Side-chain replacements in a minibinder against an OGFr domain protein

A tyrosine, set beside a tryptophan on one of the target's helices, is the landmark of the site examined here. The target is an opioid growth factor receptor (OGFr) conserved domain-containing protein from Pseudomonadota, and the binder has 78 residues. All structures and all effects on binding described below come from computation, not from experiment.

Target sequence: MEAQSAIVQFLSGDGRDAAGRSFEEVLAMDDVGLEGRHDFIQWLFPLDEPSQAVPSSPVLTGSDILVLRNFATVQLRLRDATERMLRFYRATAQWKQPFDHNHLRITRIIKSLRLLAGDGPADAFKAAILSEAEDSQVSPTSRRYWSEA

Starting binder: MKNKLKLKAFNKIEKKAFEFMKKKGLDSAENIEKVKEIFKEAKKQDFNYDTLEEISKKLKEILGKENVIEFGHEVILY

The binder's fourth helix lies against the landmark, Tyr145, and against target Phe99 and Leu104. Its C-terminal tail and first helix meet the target loop containing Gln52 and Ala53. Each mutant is made from, and compared with, the best design so far, called the template.

1. For H73I, the model indicates severely impaired binding. In the template, His73 of the fourth helix rests against target His103, Leu104, Ser142 and Tyr145 and hydrogen-bonds to Thr107 and Ser142. Isoleucine cannot make those bonds and branches close to the backbone, either of which might matter. No reliable complex emerges, so its contacts are unknown.

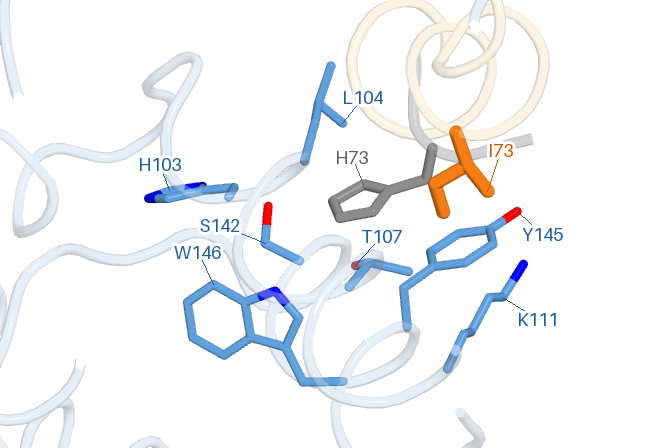
H73I overlaid on the template's pose near target His103, Leu104 and Tyr145, with the old side chain gray, the new one orange and target residues blue. In every panel, a dashed line is a polar contact in that particular model; a bond that most other predictions lack is treated as absent in the text.

2. Our model estimates that H73V greatly diminishes binding, again without settling on a position for the binder. Valine shares isoleucine's β-branch and is shorter, so it may be unable to fill the pocket that the histidine occupies.

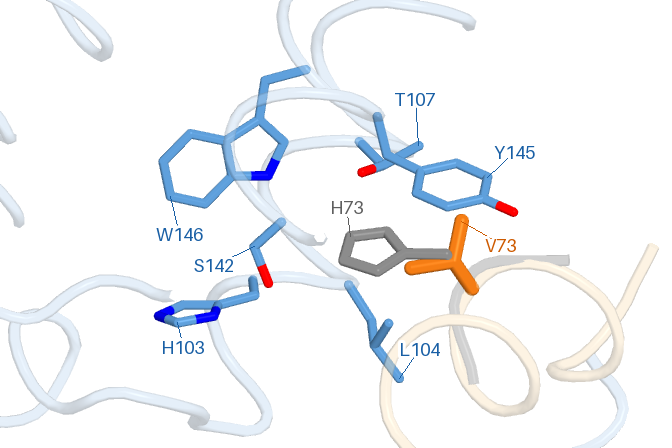
H73V overlaid on the template's pose near target Leu104, Thr107 and Ser142.

3. Following H73W, the binder is predicted to bind far less tightly, and its placement is uncertain. Tryptophan retains an aromatic ring and a hydrogen-bond donor, but its double ring is probably too bulky for the space between the target's helices.

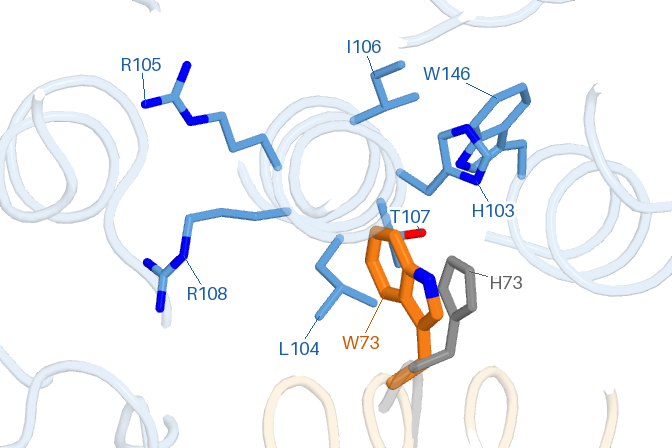
H73W overlaid on the template's pose near target His103, Thr107 and Trp146.

4. The calculation for A9M points to impaired binding. Ala9, on the binder's first helix, only grazes target Pro55, whereas methionine packs against it. Binder Leu77 gains a backbone hydrogen bond with target Gln52, but binder Ile13 loses touch with that glutamine. The longer side chain may shift the helix, trading a useful contact for a peripheral one.

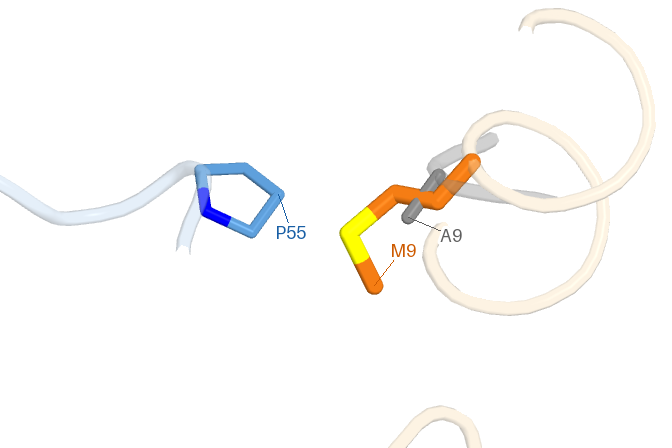
A9M beside target Pro55.

5. Y49H boosts binding in the model's estimate. At this position on the third helix, tyrosine and histidine both lie against target His38 and His101, so the contacts do not explain the gain. The smaller ring may simply sit more comfortably against the two imidazoles. This mutant becomes the template.

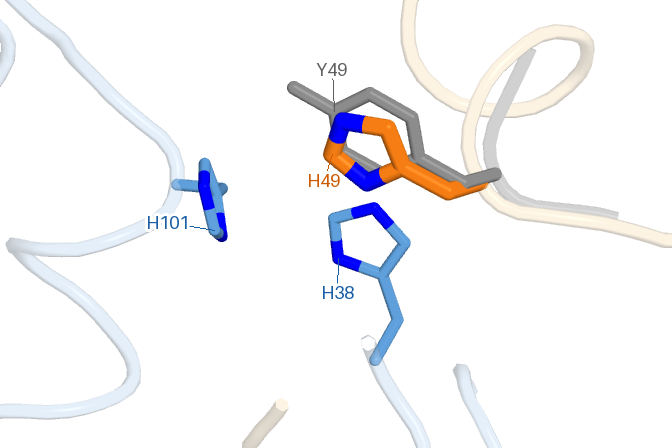
Y49H with target His38 and His101.

6. With L52M, the binder is expected to bind about as tightly as the template. Leu52 of the third helix touches target Ala53, while methionine keeps no consistent target contact. Binder Tyr78 leaves target His38, reaches Ile41 and hydrogen-bonds to His101. Either the leucine contact is minor or these adjustments offset its loss. Leucine stays.

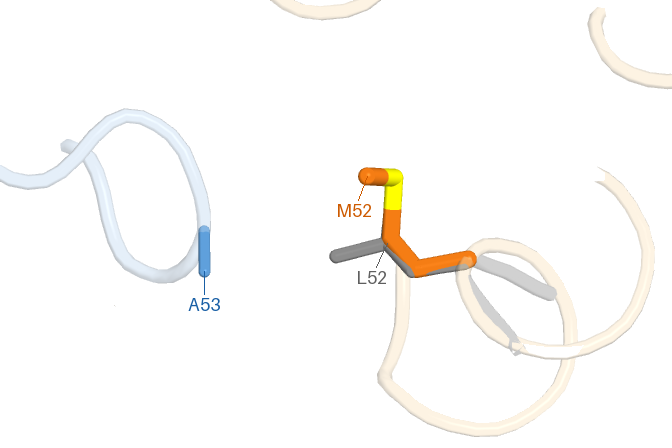
L52M near target Ala53.

7. Model output for G72L shows essentially unaltered binding. Gly72, in the fourth helix, scarcely reaches target Leu104, and leucine adds a hydrophobic contact with Phe99. A backbone hydrogen bond with target Gln52 passes from binder Ile76 to Leu77, while binder Lys12 loses Gln52 and His73 loses its bond to target Thr107. Gains and losses appear to cancel, and glycine is retained.

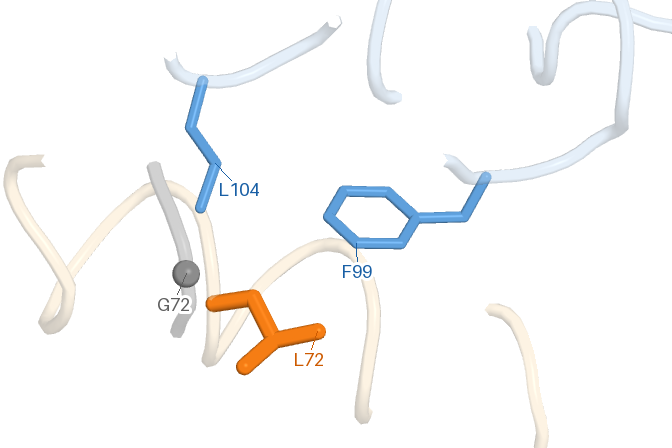
G72L with target Phe99 and Leu104.

8. We estimate from the model that E66D leaves binding about the same. Glu66, also on the fourth helix, hydrogen-bonds to target Ser139 and Thr141. The shorter aspartate keeps only the Thr141 bond, and binder Tyr78 gains one to target His101. The serine bond thus seems dispensable, but the replacement offers no advantage and is not adopted.

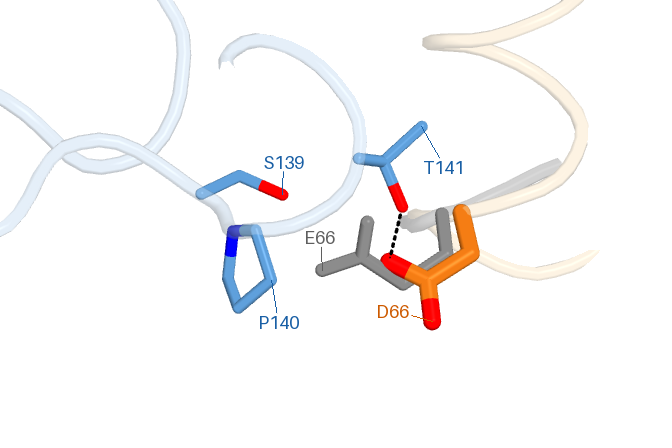
E66D near target Ser139 and Thr141.

9. After H49R, predicted binding is much weaker. Arginine preserves the histidine's contacts with target His38 and His101 and even adds a hydrogen bond to His38, so lost contacts cannot account for the result. Since tyrosine and histidine both fare better, the site may prefer a largely neutral ring to a long, positively charged chain.

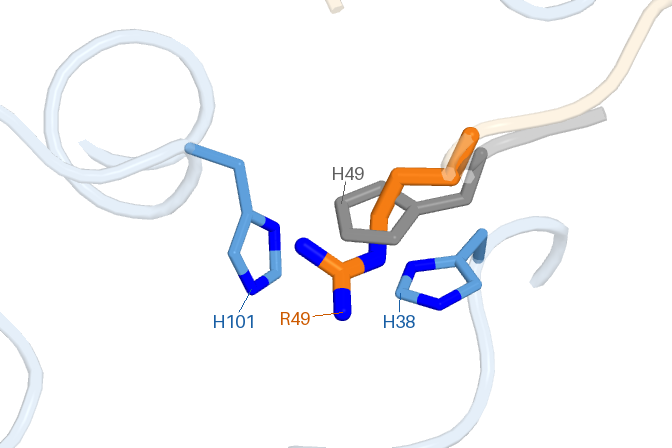
H49R with target His38 and His101.

10. For H73M, the model reports improved binding. Methionine gives up the histidine's hydrogen bonds to target Thr107 and Ser142, yet packs against both, as well as His103, Leu104 and Tyr145. Binder Lys65 now reaches target Phe99, Ile69 moves from Thr141 to Leu104, and Leu77 gains a backbone bond with Gln52, although the Glu66 bond to Ser139 and the Tyr78 contact with His101 disappear. Shape apparently matters more than polarity in this pocket: histidine and methionine are both of moderate size and, unlike isoleucine and valine, have no β-branch. The template now carries Y49H and H73M.

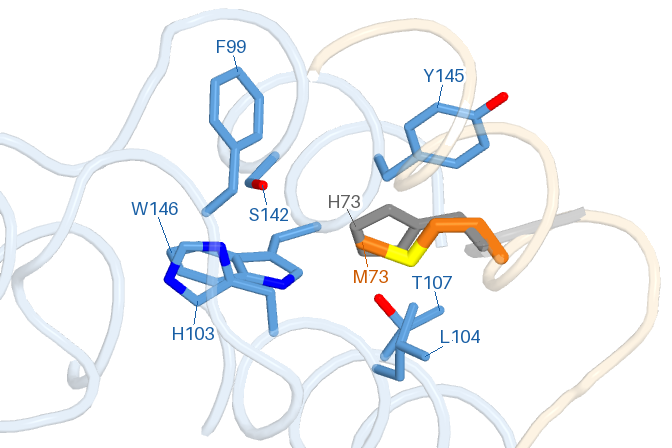
H73M among target His103, Leu104, Thr107, Ser142 and Tyr145.

11. Our model estimates that I76M diminishes binding. In the binder's tail, Ile76 lies against target Leu47 and Glu49 and shares a backbone hydrogen bond with Gln52. Methionine keeps that bond but turns toward Gln52 and Ala53, and binder Val75 and Leu77 stop packing on Gln52. The compact, branched isoleucine may be better at holding the tail in place along this loop.

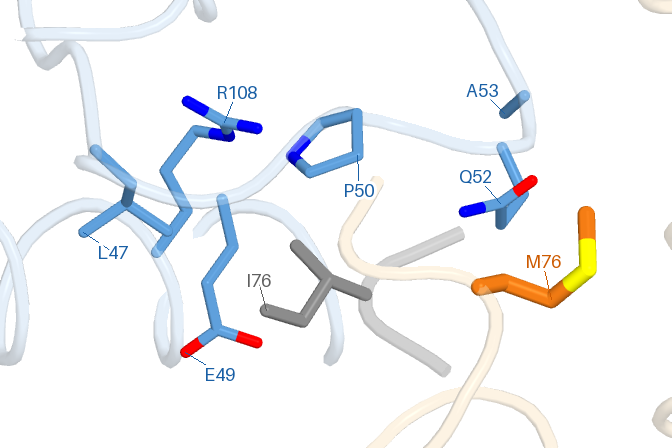
I76M near target Leu47, Glu49, Gln52 and Ala53.

12. Following Y78F, the binder is expected to hold the target far less tightly. The terminal Tyr78 contacts target Ala53 and Leu104, and its backbone hydrogen-bonds to Gln42 and Arg108. Phenylalanine merely brushes Leu47, Ser51 and Arg108, and binder Ile76 also loses Leu47. Only a hydroxyl is removed, and the lost bonds belong to the backbone, so the hydroxyl may act indirectly by helping to seat the whole residue.

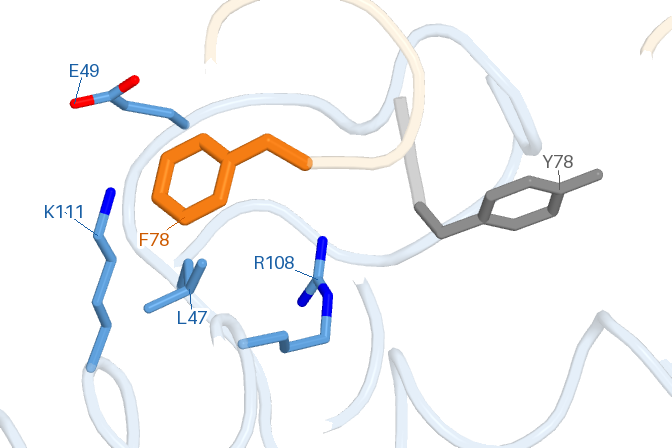
Y78F near target Leu47, Glu49 and Arg108, with the template overlaid on the mutant's pose.

13. The computed result for I69T is strongly impaired binding. Ile69 of the fourth helix spans target Phe99 and Leu104, whereas threonine keeps Phe99 but exchanges Leu104 for Thr141. Binder Glu70 also loses target Tyr145, and Met73 shifts from Thr107 toward Trp146. A smaller, polar side chain probably covers this hydrophobic patch poorly and lets the helix slip.

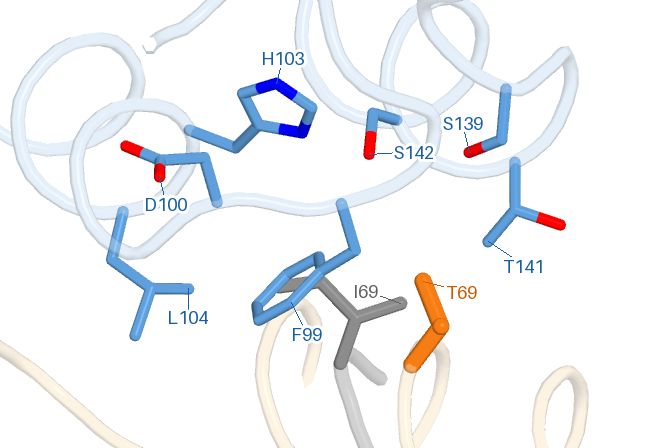
I69T near target Phe99, Leu104 and Thr141.

14. According to the model, I13H sharply diminishes binding. Ile13 on the first helix rests against target Gln52, but histidine makes no lasting target contact. The fourth helix is affected too: binder Ile69 and Met73 both lose target Leu104, and Lys65 loses Phe99. The isoleucine may therefore support the binder's overall seating as well as touching the loop.

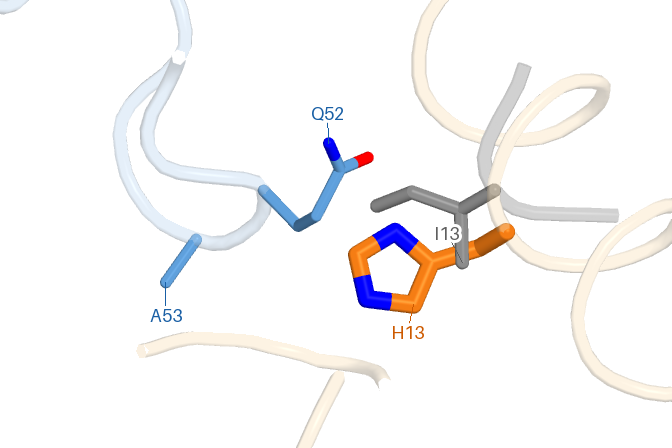
I13H near target Gln52 and Ala53.

15. With E74V, much looser binding is predicted. Glu74, late in the fourth helix, both packs against target Tyr145 and hydrogen-bonds to it. The mutant yields no dependable complex to inspect, but valine lacks the reach and the carboxylate for that pairing, and it generally suits helices less well.

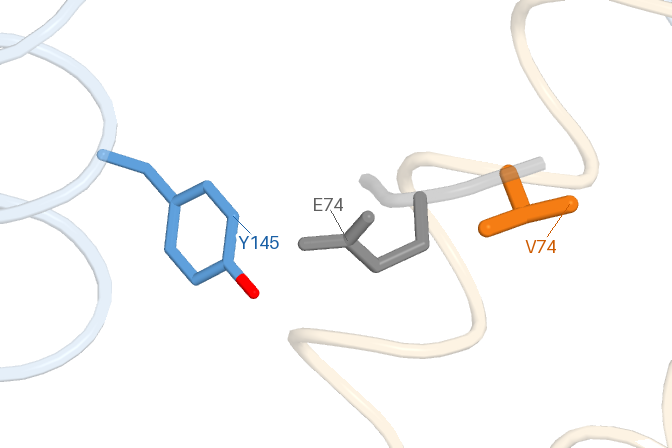
E74V overlaid on the template's pose beside target Tyr145.

16. Model output for G72Y indicates impaired binding. Tyrosine, like leucine earlier, reaches target Phe99 from a position where glycine makes almost no contact. However, binder Lys12 and Lys16 lose target Gln52, and Lys65 moves from Phe99 to Pro98. Leucine was tolerated, albeit in an earlier template, so the larger, rigid ring may exceed the available room.

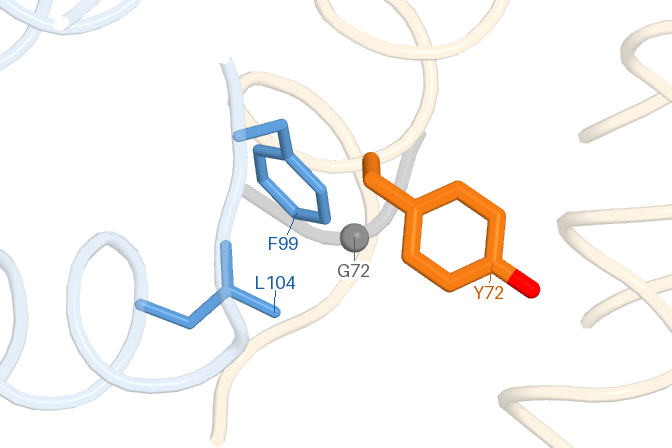
G72Y with target Phe99 and Leu104.

17. Our model estimates that E70N greatly diminishes binding. In the template, Glu70 of the fourth helix lies against target Thr141 and Tyr145 and forms a salt bridge with Arg144. The mutant cannot be placed with confidence. Asparagine is shorter and uncharged, so loss of the salt bridge is a plausible cause, though length and charge are not tested separately.

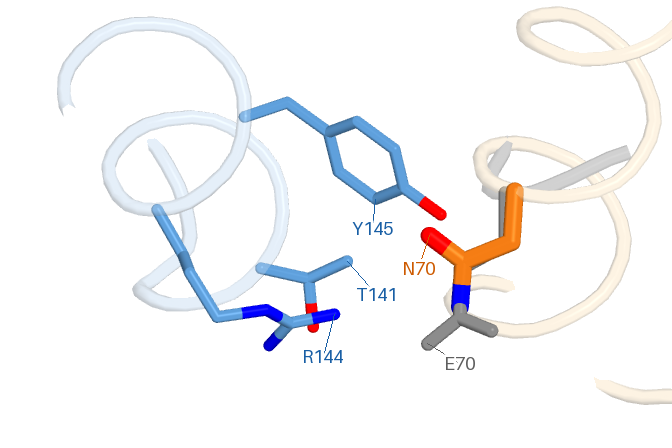
E70N overlaid on the template's pose near target Thr141, Arg144 and Tyr145.

The best design overall carries Y49H and H73M. It is predicted to bind better than the starting binder, and its interface is modelled with confidence.

Final binder: MKNKLKLKAFNKIEKKAFEFMKKKGLDSAENIEKVKEIFKEAKKQDFNHDTLEEISKKLKEILGKENVIEFGMEVILY

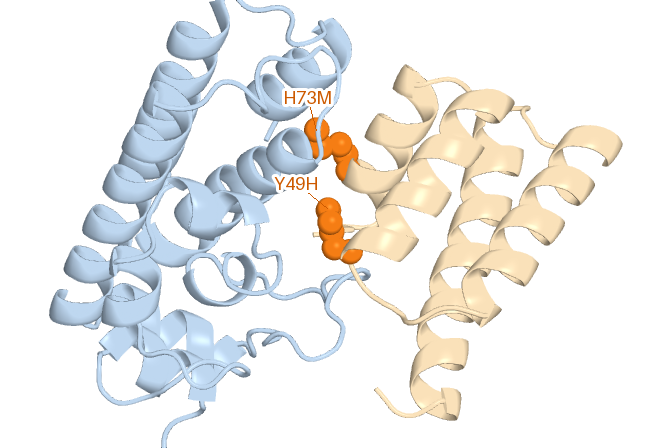
The final complex, with the target pale blue, the binder pale orange and the side chains that differ from the start as orange spheres.

The predictions favor a binder anchored by its fourth helix and tail. In the pocket formed by target His103, Leu104, Thr107, Ser142 and Tyr145, they prefer methionine at binder position 73, with histidine next, and disfavor β-branched residues and tryptophan. They favor hydrophobic Ile69 over target Phe99 and Leu104, and glutamates at 70 and 74 facing Arg144 and Tyr145. Along the target loop around Gln52, they favor Ile13, Ile76 and a tail that makes backbone hydrogen bonds and ends in tyrosine rather than phenylalanine. Against target His38 and His101, the preferred residue at 49 is histidine, and arginine is best avoided. Positions 52 and 66 appear to tolerate conservative replacements, while added bulk at 9 or 72 brings new contacts but no predicted gain in binding.